User: The target is ThiS, a thiamine biosynthesis protein from Nitrospirota, and the binder is a nanobody.

Target sequence: MDIIITINGKSQNIKEGNTLMSLLKFLDINPGRVAVEYNREIIDKGQYDSVRLKENDNLEIITFVGGGNV

Starting nanobody: AVQLQASGGGFVQPGGSLRLSCAASGFTLSDYHTGWFRQAPGKEREFVSYIFRSGRNRYYEDSVKGRFTISRDNSKNTVYLQMNSLRAEDTATYYCAAEQLRISGKGPYLDEYWGQGTQVTVSS

Folding the sequences together gives this model.
Amino acid sequence: MDIIITINGKSQNIKEGNTLMSLLKFLDINPGRVAVEYNREIIDKGQYDSVRLKENDNLEIITFVGGGNV
Amino acid sequence: AVQLQASGGGFVQPGGSLRLSCAASGFTLSDYHTGWFRQAPGKEREFVSYIFRSGRNRYYEDSVKGRFTISRDNSKNTVYLQMNSLRAEDTATYYCAAEQLRISGKGPYLDEYWGQGTQVTVSS
Repeated sequence: MDIIITINGKSQNIKEGNTLMSLLKFLDINPGRVAVEYNREIIDKGQYDSVRLKENDNLEIITFVGGGNV
Repeated sequence: AVQLQASGGGFVQPGGSLRLSCAASGFTLSDYHTGWFRQAPGKEREFVSYIFRSGRNRYYEDSVKGRFTISRDNSKNTVYLQMNSLRAEDTATYYCAAEQLRISGKGPYLDEYWGQGTQVTVSS
């Protein structure tokens, strides 16, 4: 069953049951190379496997600090 | 045209203050995560501060925490860096940037804009 969340201001359909970690891996985003604001709160990398995504969750993802494509 | 215009740099004595500005044109800055970077001669560009697109959460490199403040004024499409208690080690060219990580059918990619630098020199 799919849920709808917002990632960086755009709606995305994802499978129910994802954690933040599993979502990042499914999207081929290196979890070691990003910072995440989950529902307006900073999430430490140690929490990525603990955050279970639900309908209408909001994610903001920054690559500045992870040495991404900058 | 799309651009970021950084300004407000200059010469200042140790302990002094400067306010850098970065005005965006051709796009809406509040749709992006924004931040400041700096590069001293002979060194790699280093991260200074960012503010999430939401405006709620900010982050500062440890060496500037407590001295620098990032802010954004959406009505002016501008991001600022207030720099207080400046030290000689803060001497660098300061750059602003806007970033949005986008997800497409081909996977994630980075949509980014960079300003031209503004020089900050801290010297007695």

Which site does the nanobody cover?

Reply: It lies across strands and adjoining loops, spanning the target's acidic E37 and E60, polar N8 and a largely hydrophobic stretch from I62 to V65. All structures and binding effects here are computed, not measured. Numbering is sequential along each chain and follows no antibody scheme. Each variant is compared with the parent sequence, meaning the best design so far.

User: What does N to R at position 57 do?

Reply: The modelled interface deteriorates. In CDR2, N57 hydrogen-bonds to the target's E37 and R40 backbone. Arginine forms a salt bridge with E37 but gives up the backbone bond, and binder S54 and R56 lose hydrogen bonds too. The compact amide probably fits this polar network better.

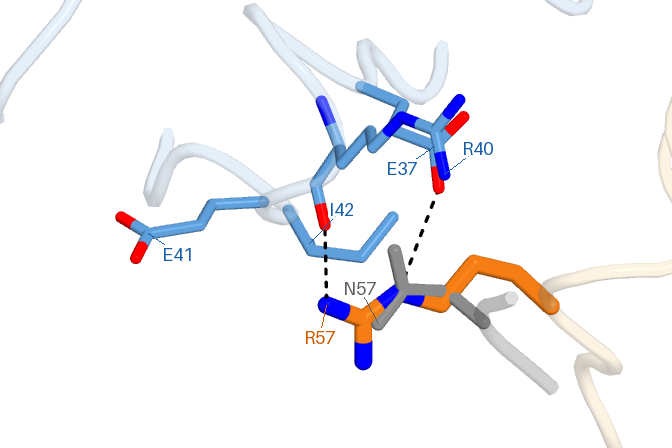
N to R at position 57, with the old side chain gray, the new one orange, and target E37, R40, E41 and I42 blue. Each close-up shows one of several predicted models, with close polar atoms joined by dashes; the text follows the consensus of the predictions, so the two can differ.

User: And R to K at position 53?

Reply: This CDR2 mutation is expected to hurt. Both residues form a salt bridge with target E60, so the contacts offer no clear explanation, though positive charge alone seems insufficient.

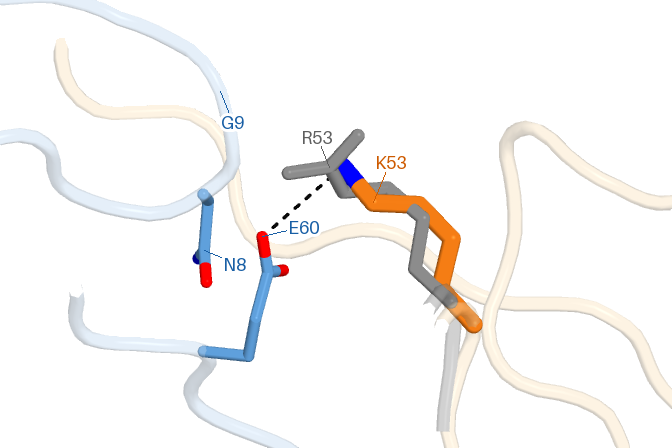
R to K at position 53, near target N8, G9 and E60.

User: How about I to V at position 103?

Reply: It is predicted to be neutral. In CDR3, isoleucine rests against target I7 and L27. The shorter valine keeps L27 and trades I7 for Q12, to which its backbone also hydrogen-bonds, perhaps an even exchange.

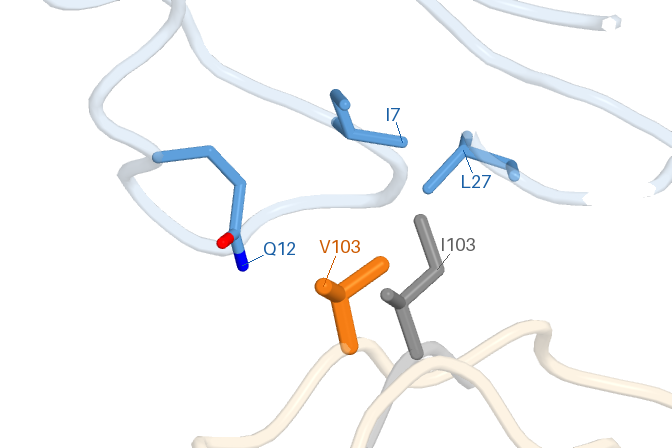
I to V at position 103, with target I7, Q12 and L27.

User: What happens with E to D at position 112?

Reply: The modelled interface holds steady. This CDR3 glutamate only grazes target N69, and aspartate makes no lasting contact, so there seems little to lose.

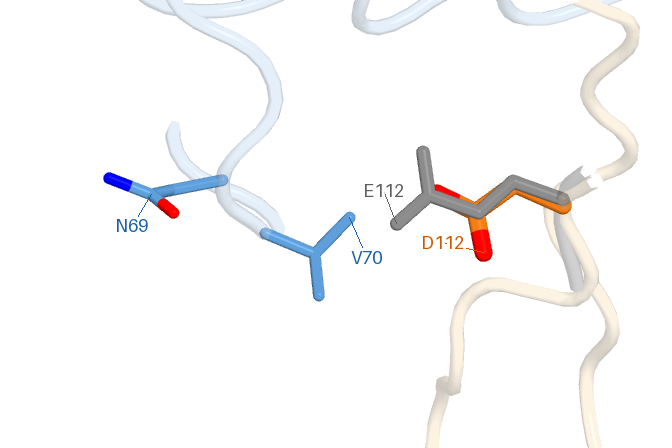
E to D at position 112, beside target N69 and V70.

User: What about F to Y at position 52?

Reply: That is predicted to be deleterious. F52, in CDR2, nestles among target A35, V36, E37, I42, E60 and I62. Tyrosine loses A35 and V36, suggesting that its added hydroxyl keeps the ring from settling against this nonpolar patch.

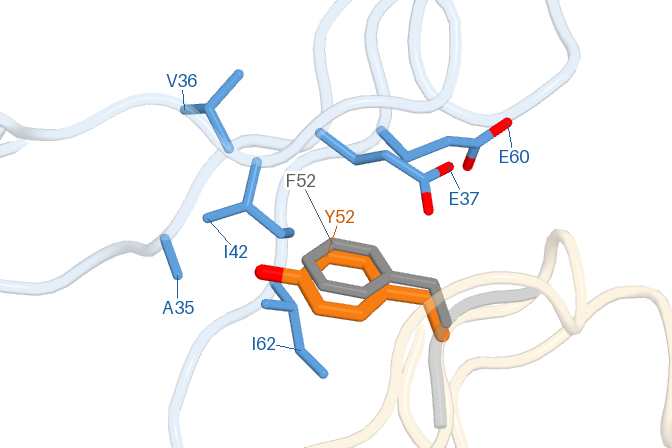
F to Y at position 52, among target A35, V36, E37, I42, E60 and I62.

User: And T to I at position 34?

Reply: The mutation is predicted to be tolerated. Either CDR1 residue only brushes target F64, so the extra hydrophobic surface probably has little to meet.

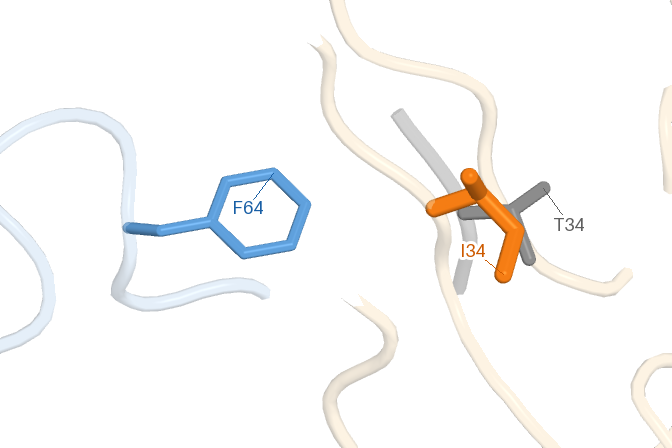
T to I at position 34, with target F64.

User: How does R to W at position 102 fare?

Reply: It is expected neither to help nor to hurt. This CDR3 arginine sits near target K10, another positive charge. Tryptophan removes that pairing and lies against the lysine, but the apparently better match brings no clear advantage.

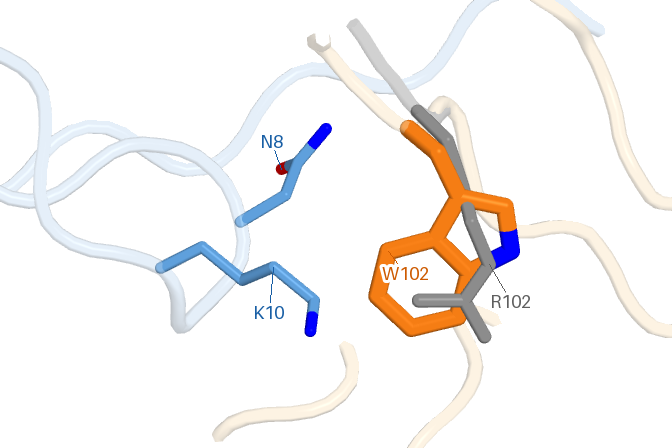
R to W at position 102, near target N8 and K10.

User: What does A to I at position 98 do?

Reply: The modelled interface is about as good as before. At the base of CDR3, alanine has no persistent target contact, and isoleucine scarcely reaches target F64.

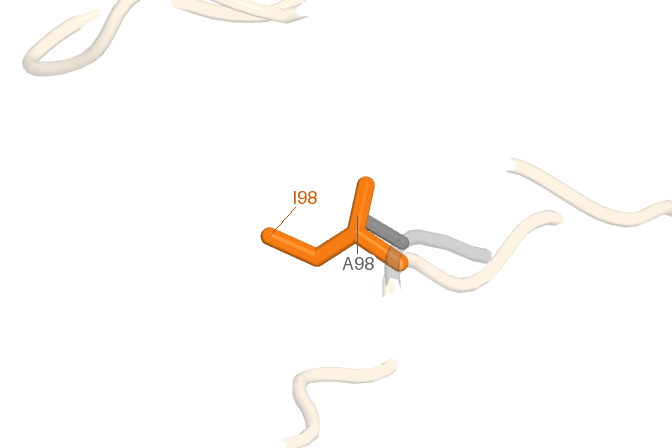
A to I at position 98, with no target residue close enough to draw.

User: And G to Y at position 35?

Reply: This is predicted to be neutral. The CDR1 glycine hardly meets target F64, whereas tyrosine contacts I62, F64 and G66 and hydrogen-bonds to the G66 backbone. However, binder F37 loses target F64 and binder P108 loses target I29, which may cancel the gain.

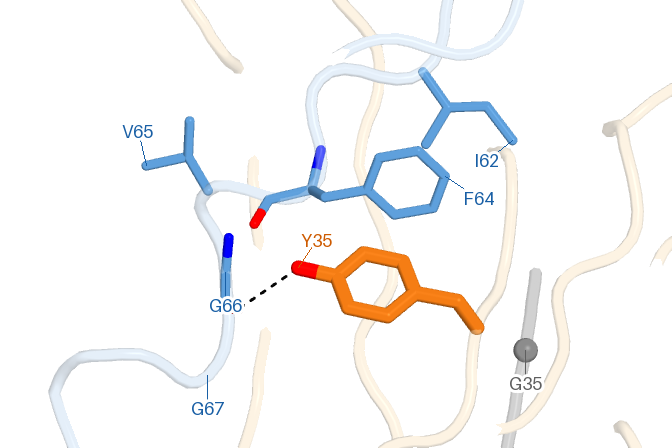
G to Y at position 35, with target I62, F64, V65, G66 and G67.

User: What about E to G at position 99?

Reply: It is predicted to be tolerated. E99, in CDR3, lies along target I62 to F64 and hydrogen-bonds to T63 and the F64 backbone. Glycine gives up nearly all of this. Binder L110 and E112 pick up contacts with target V65, possibly compensating.

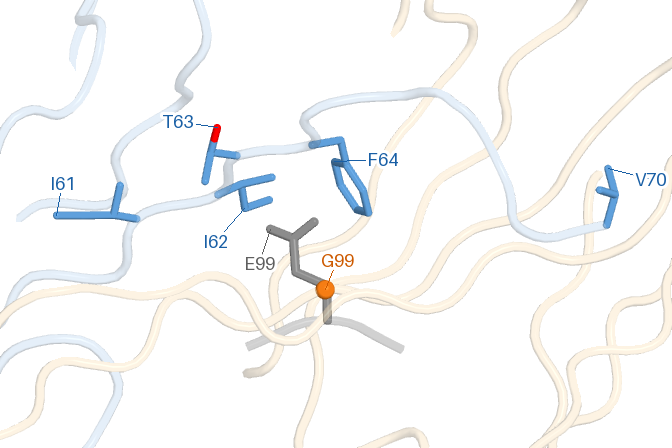
E to G at position 99, with target I61, I62, T63 and F64.

User: What happens with R to Y at position 56?

Reply: The modelled interface improves, and this variant replaces the start as the parent sequence. The CDR2 arginine forms a salt bridge with target E41 and hydrogen-bonds to the R40 backbone, but also lies against that positively charged residue. Tyrosine gives up the salt bridge while still touching and hydrogen-bonding to R40. A neutral aromatic ring plausibly suits R40 better than another positive charge does.

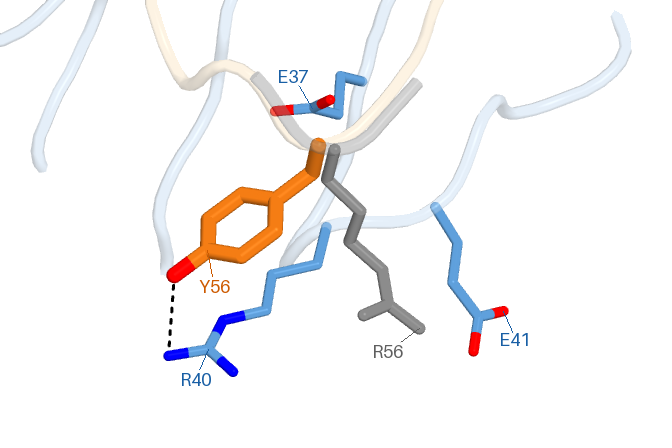
R to Y at position 56, with target E37, R40 and E41.

User: How about Y to L at position 59?

Reply: It is predicted to be beneficial, so L59 joins Y56 in the parent sequence. The CDR2 tyrosine has no stable target contact, while leucine reaches target F64 and V70. Its branched, nonpolar shape may fit this hydrophobic surface better. Elsewhere, binder R53 gains contact with target N8, and binder E99 hydrogen-bonds to the target's V65 backbone.

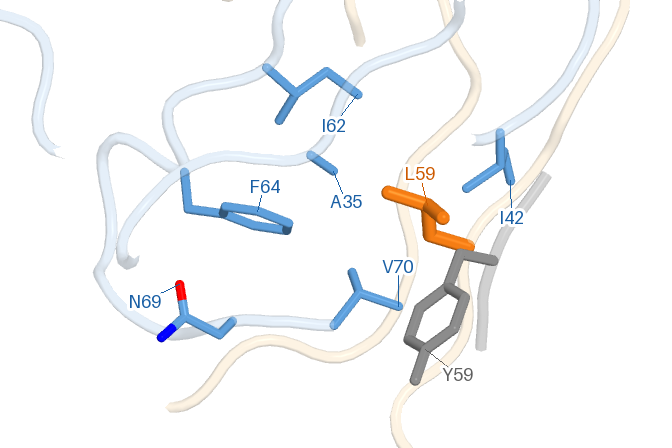
Y to L at position 59, with target residues including I62, F64 and V70.

User: And R to P at position 53?

Reply: The modelled interface deteriorates sharply. Proline still touches target E60 but loses arginine's salt bridge and its contact with target N8. Binder H33 also loses its hydrogen bond to N8. Proline may strain CDR2, and since lysine also falls short, arginine's reach and broad charged tip probably matter.

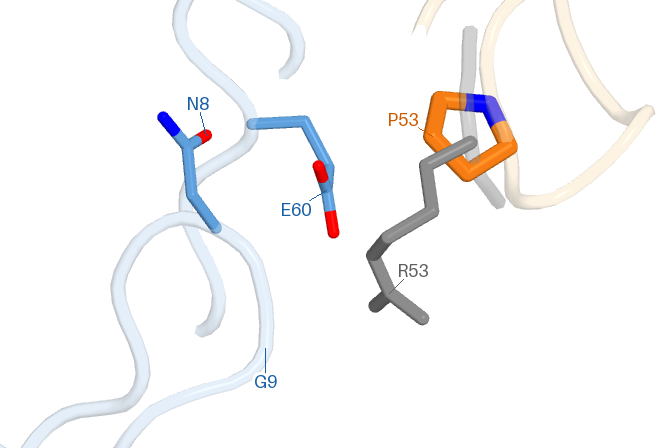
R to P at position 53, near target N8, G9 and E60.

User: What does I to L at position 103 do?

Reply: It is expected to make little difference. In the current parent sequence, isoleucine contacts target I7, Q12 and L27, and the similarly sized leucine does the same.

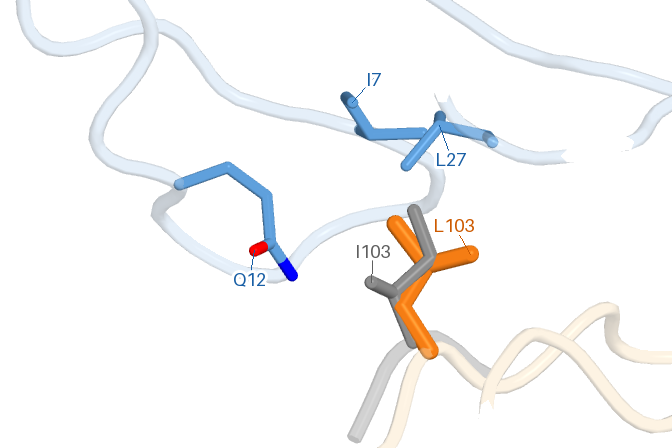
I to L at position 103, with target I7, Q12 and L27.

User: And I to M at position 103?

Reply: Methionine is predicted to be neutral too. It keeps those same contacts. Taken with valine and leucine, this suggests that the patch accepts several nonpolar shapes.

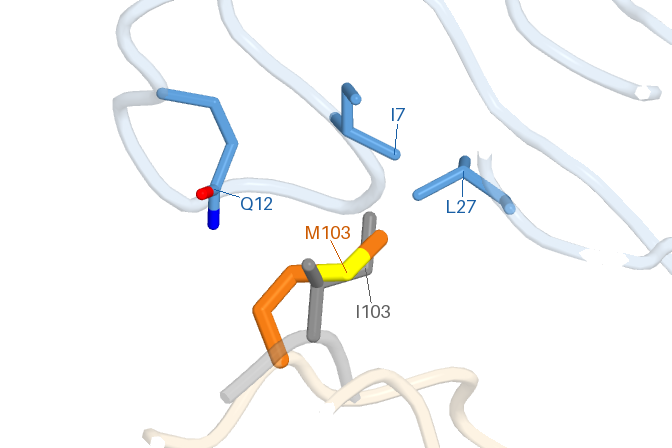
I to M at position 103, beside target I7, Q12 and L27.

User: How does H to L at position 33 fare?

Reply: It is predicted to be highly damaging. H33, in CDR1, hydrogen-bonds to target N8 and the I61 backbone while resting on E60 and I62. Leucine retains only I62, and binder R53 loses touch with N8. The likely cause is that a hydrocarbon side chain cannot supply the hydrogen bonds of histidine's ring.

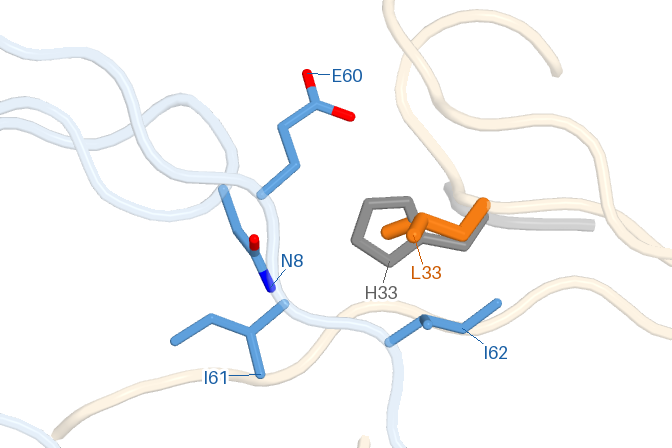
H to L at position 33, with target N8, E60, I61 and I62.

User: What about R to W at position 102 in the current parent sequence?

Reply: Again the modelled interface is essentially unchanged in quality. Arginine now only skims target K10, and tryptophan makes fuller contact without a clear benefit, so R102 stays.

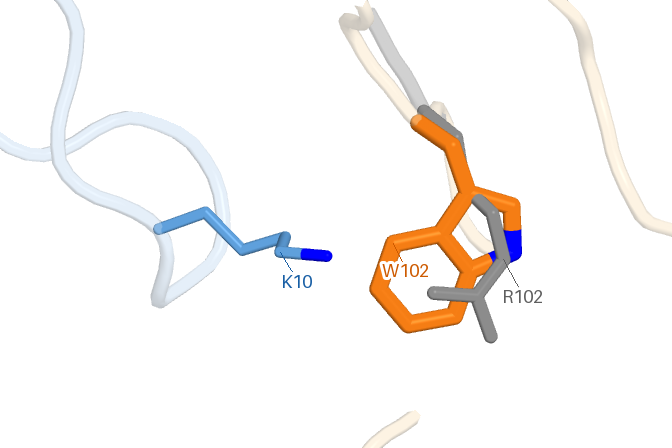
R to W at position 102, beside target K10.

User: And Q to V at position 100?

Reply: This mutation is expected to help and is carried forward. The CDR3 glutamine hydrogen-bonds to the side chain and backbone of target N8. Valine stays against N8 without those bonds, while binder L101 and L110 lose contact with target I61 and T63, respectively. These losses do not explain the gain, though a smaller, less flexible side chain might cost less to bury.

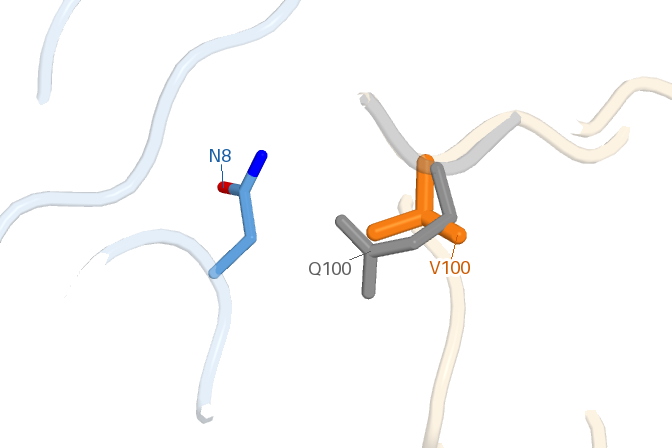
Q to V at position 100, with target N8.

User: Which design is best overall?

Reply: It combines R to Y at position 56, Y to L at position 59 and Q to V at position 100. Its modelled interface improves greatly on the start and is predicted with confidence.

Best sequence: AVQLQASGGGFVQPGGSLRLSCAASGFTLSDYHTGWFRQAPGKEREFVSYIFRSGYNRLYEDSVKGRFTISRDNSKNTVYLQMNSLRAEDTATYYCAAEVLRISGKGPYLDEYWGQGTQVTVSS

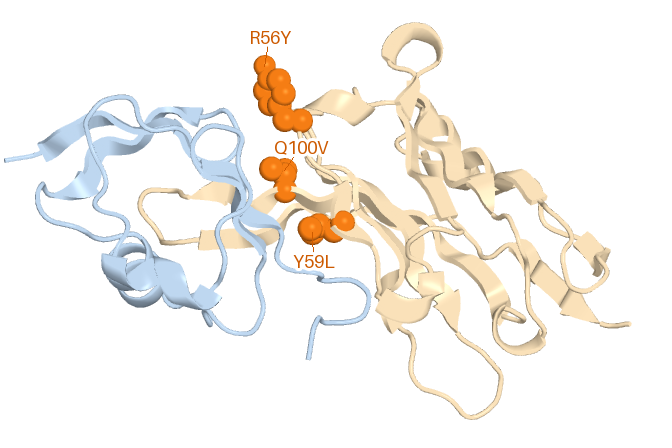
The whole final complex, with the target pale blue, the binder pale orange and side chains that differ from the start as orange spheres.

User: What does this target want from a binder?

Reply: The predictions favor a hydrogen-bonding histidine at binder position 33 for target N8 and the I61 backbone, phenylalanine at 52 against target A35, V36 and I62, arginine at 53 for target E60, and a compact asparagine at 57 for target E37 and R40. Around that core they prefer tyrosine at 56 beside target R40, leucine at 59 against target F64, and valine at 100 beside target N8. The binder's framework residues F37 and F47 also cover F64, though no variant tests them.

Binder position 103 accepts several nonpolar side chains, and the mutations at 34, 35, 98, 99, 102 and 112 change little, so extra contacts alone do not promise tighter predicted binding. The predictions argue most strongly against leucine at 33 and proline at 53, and also against arginine at 57 and the seemingly conservative tyrosine at 52 and lysine at 53.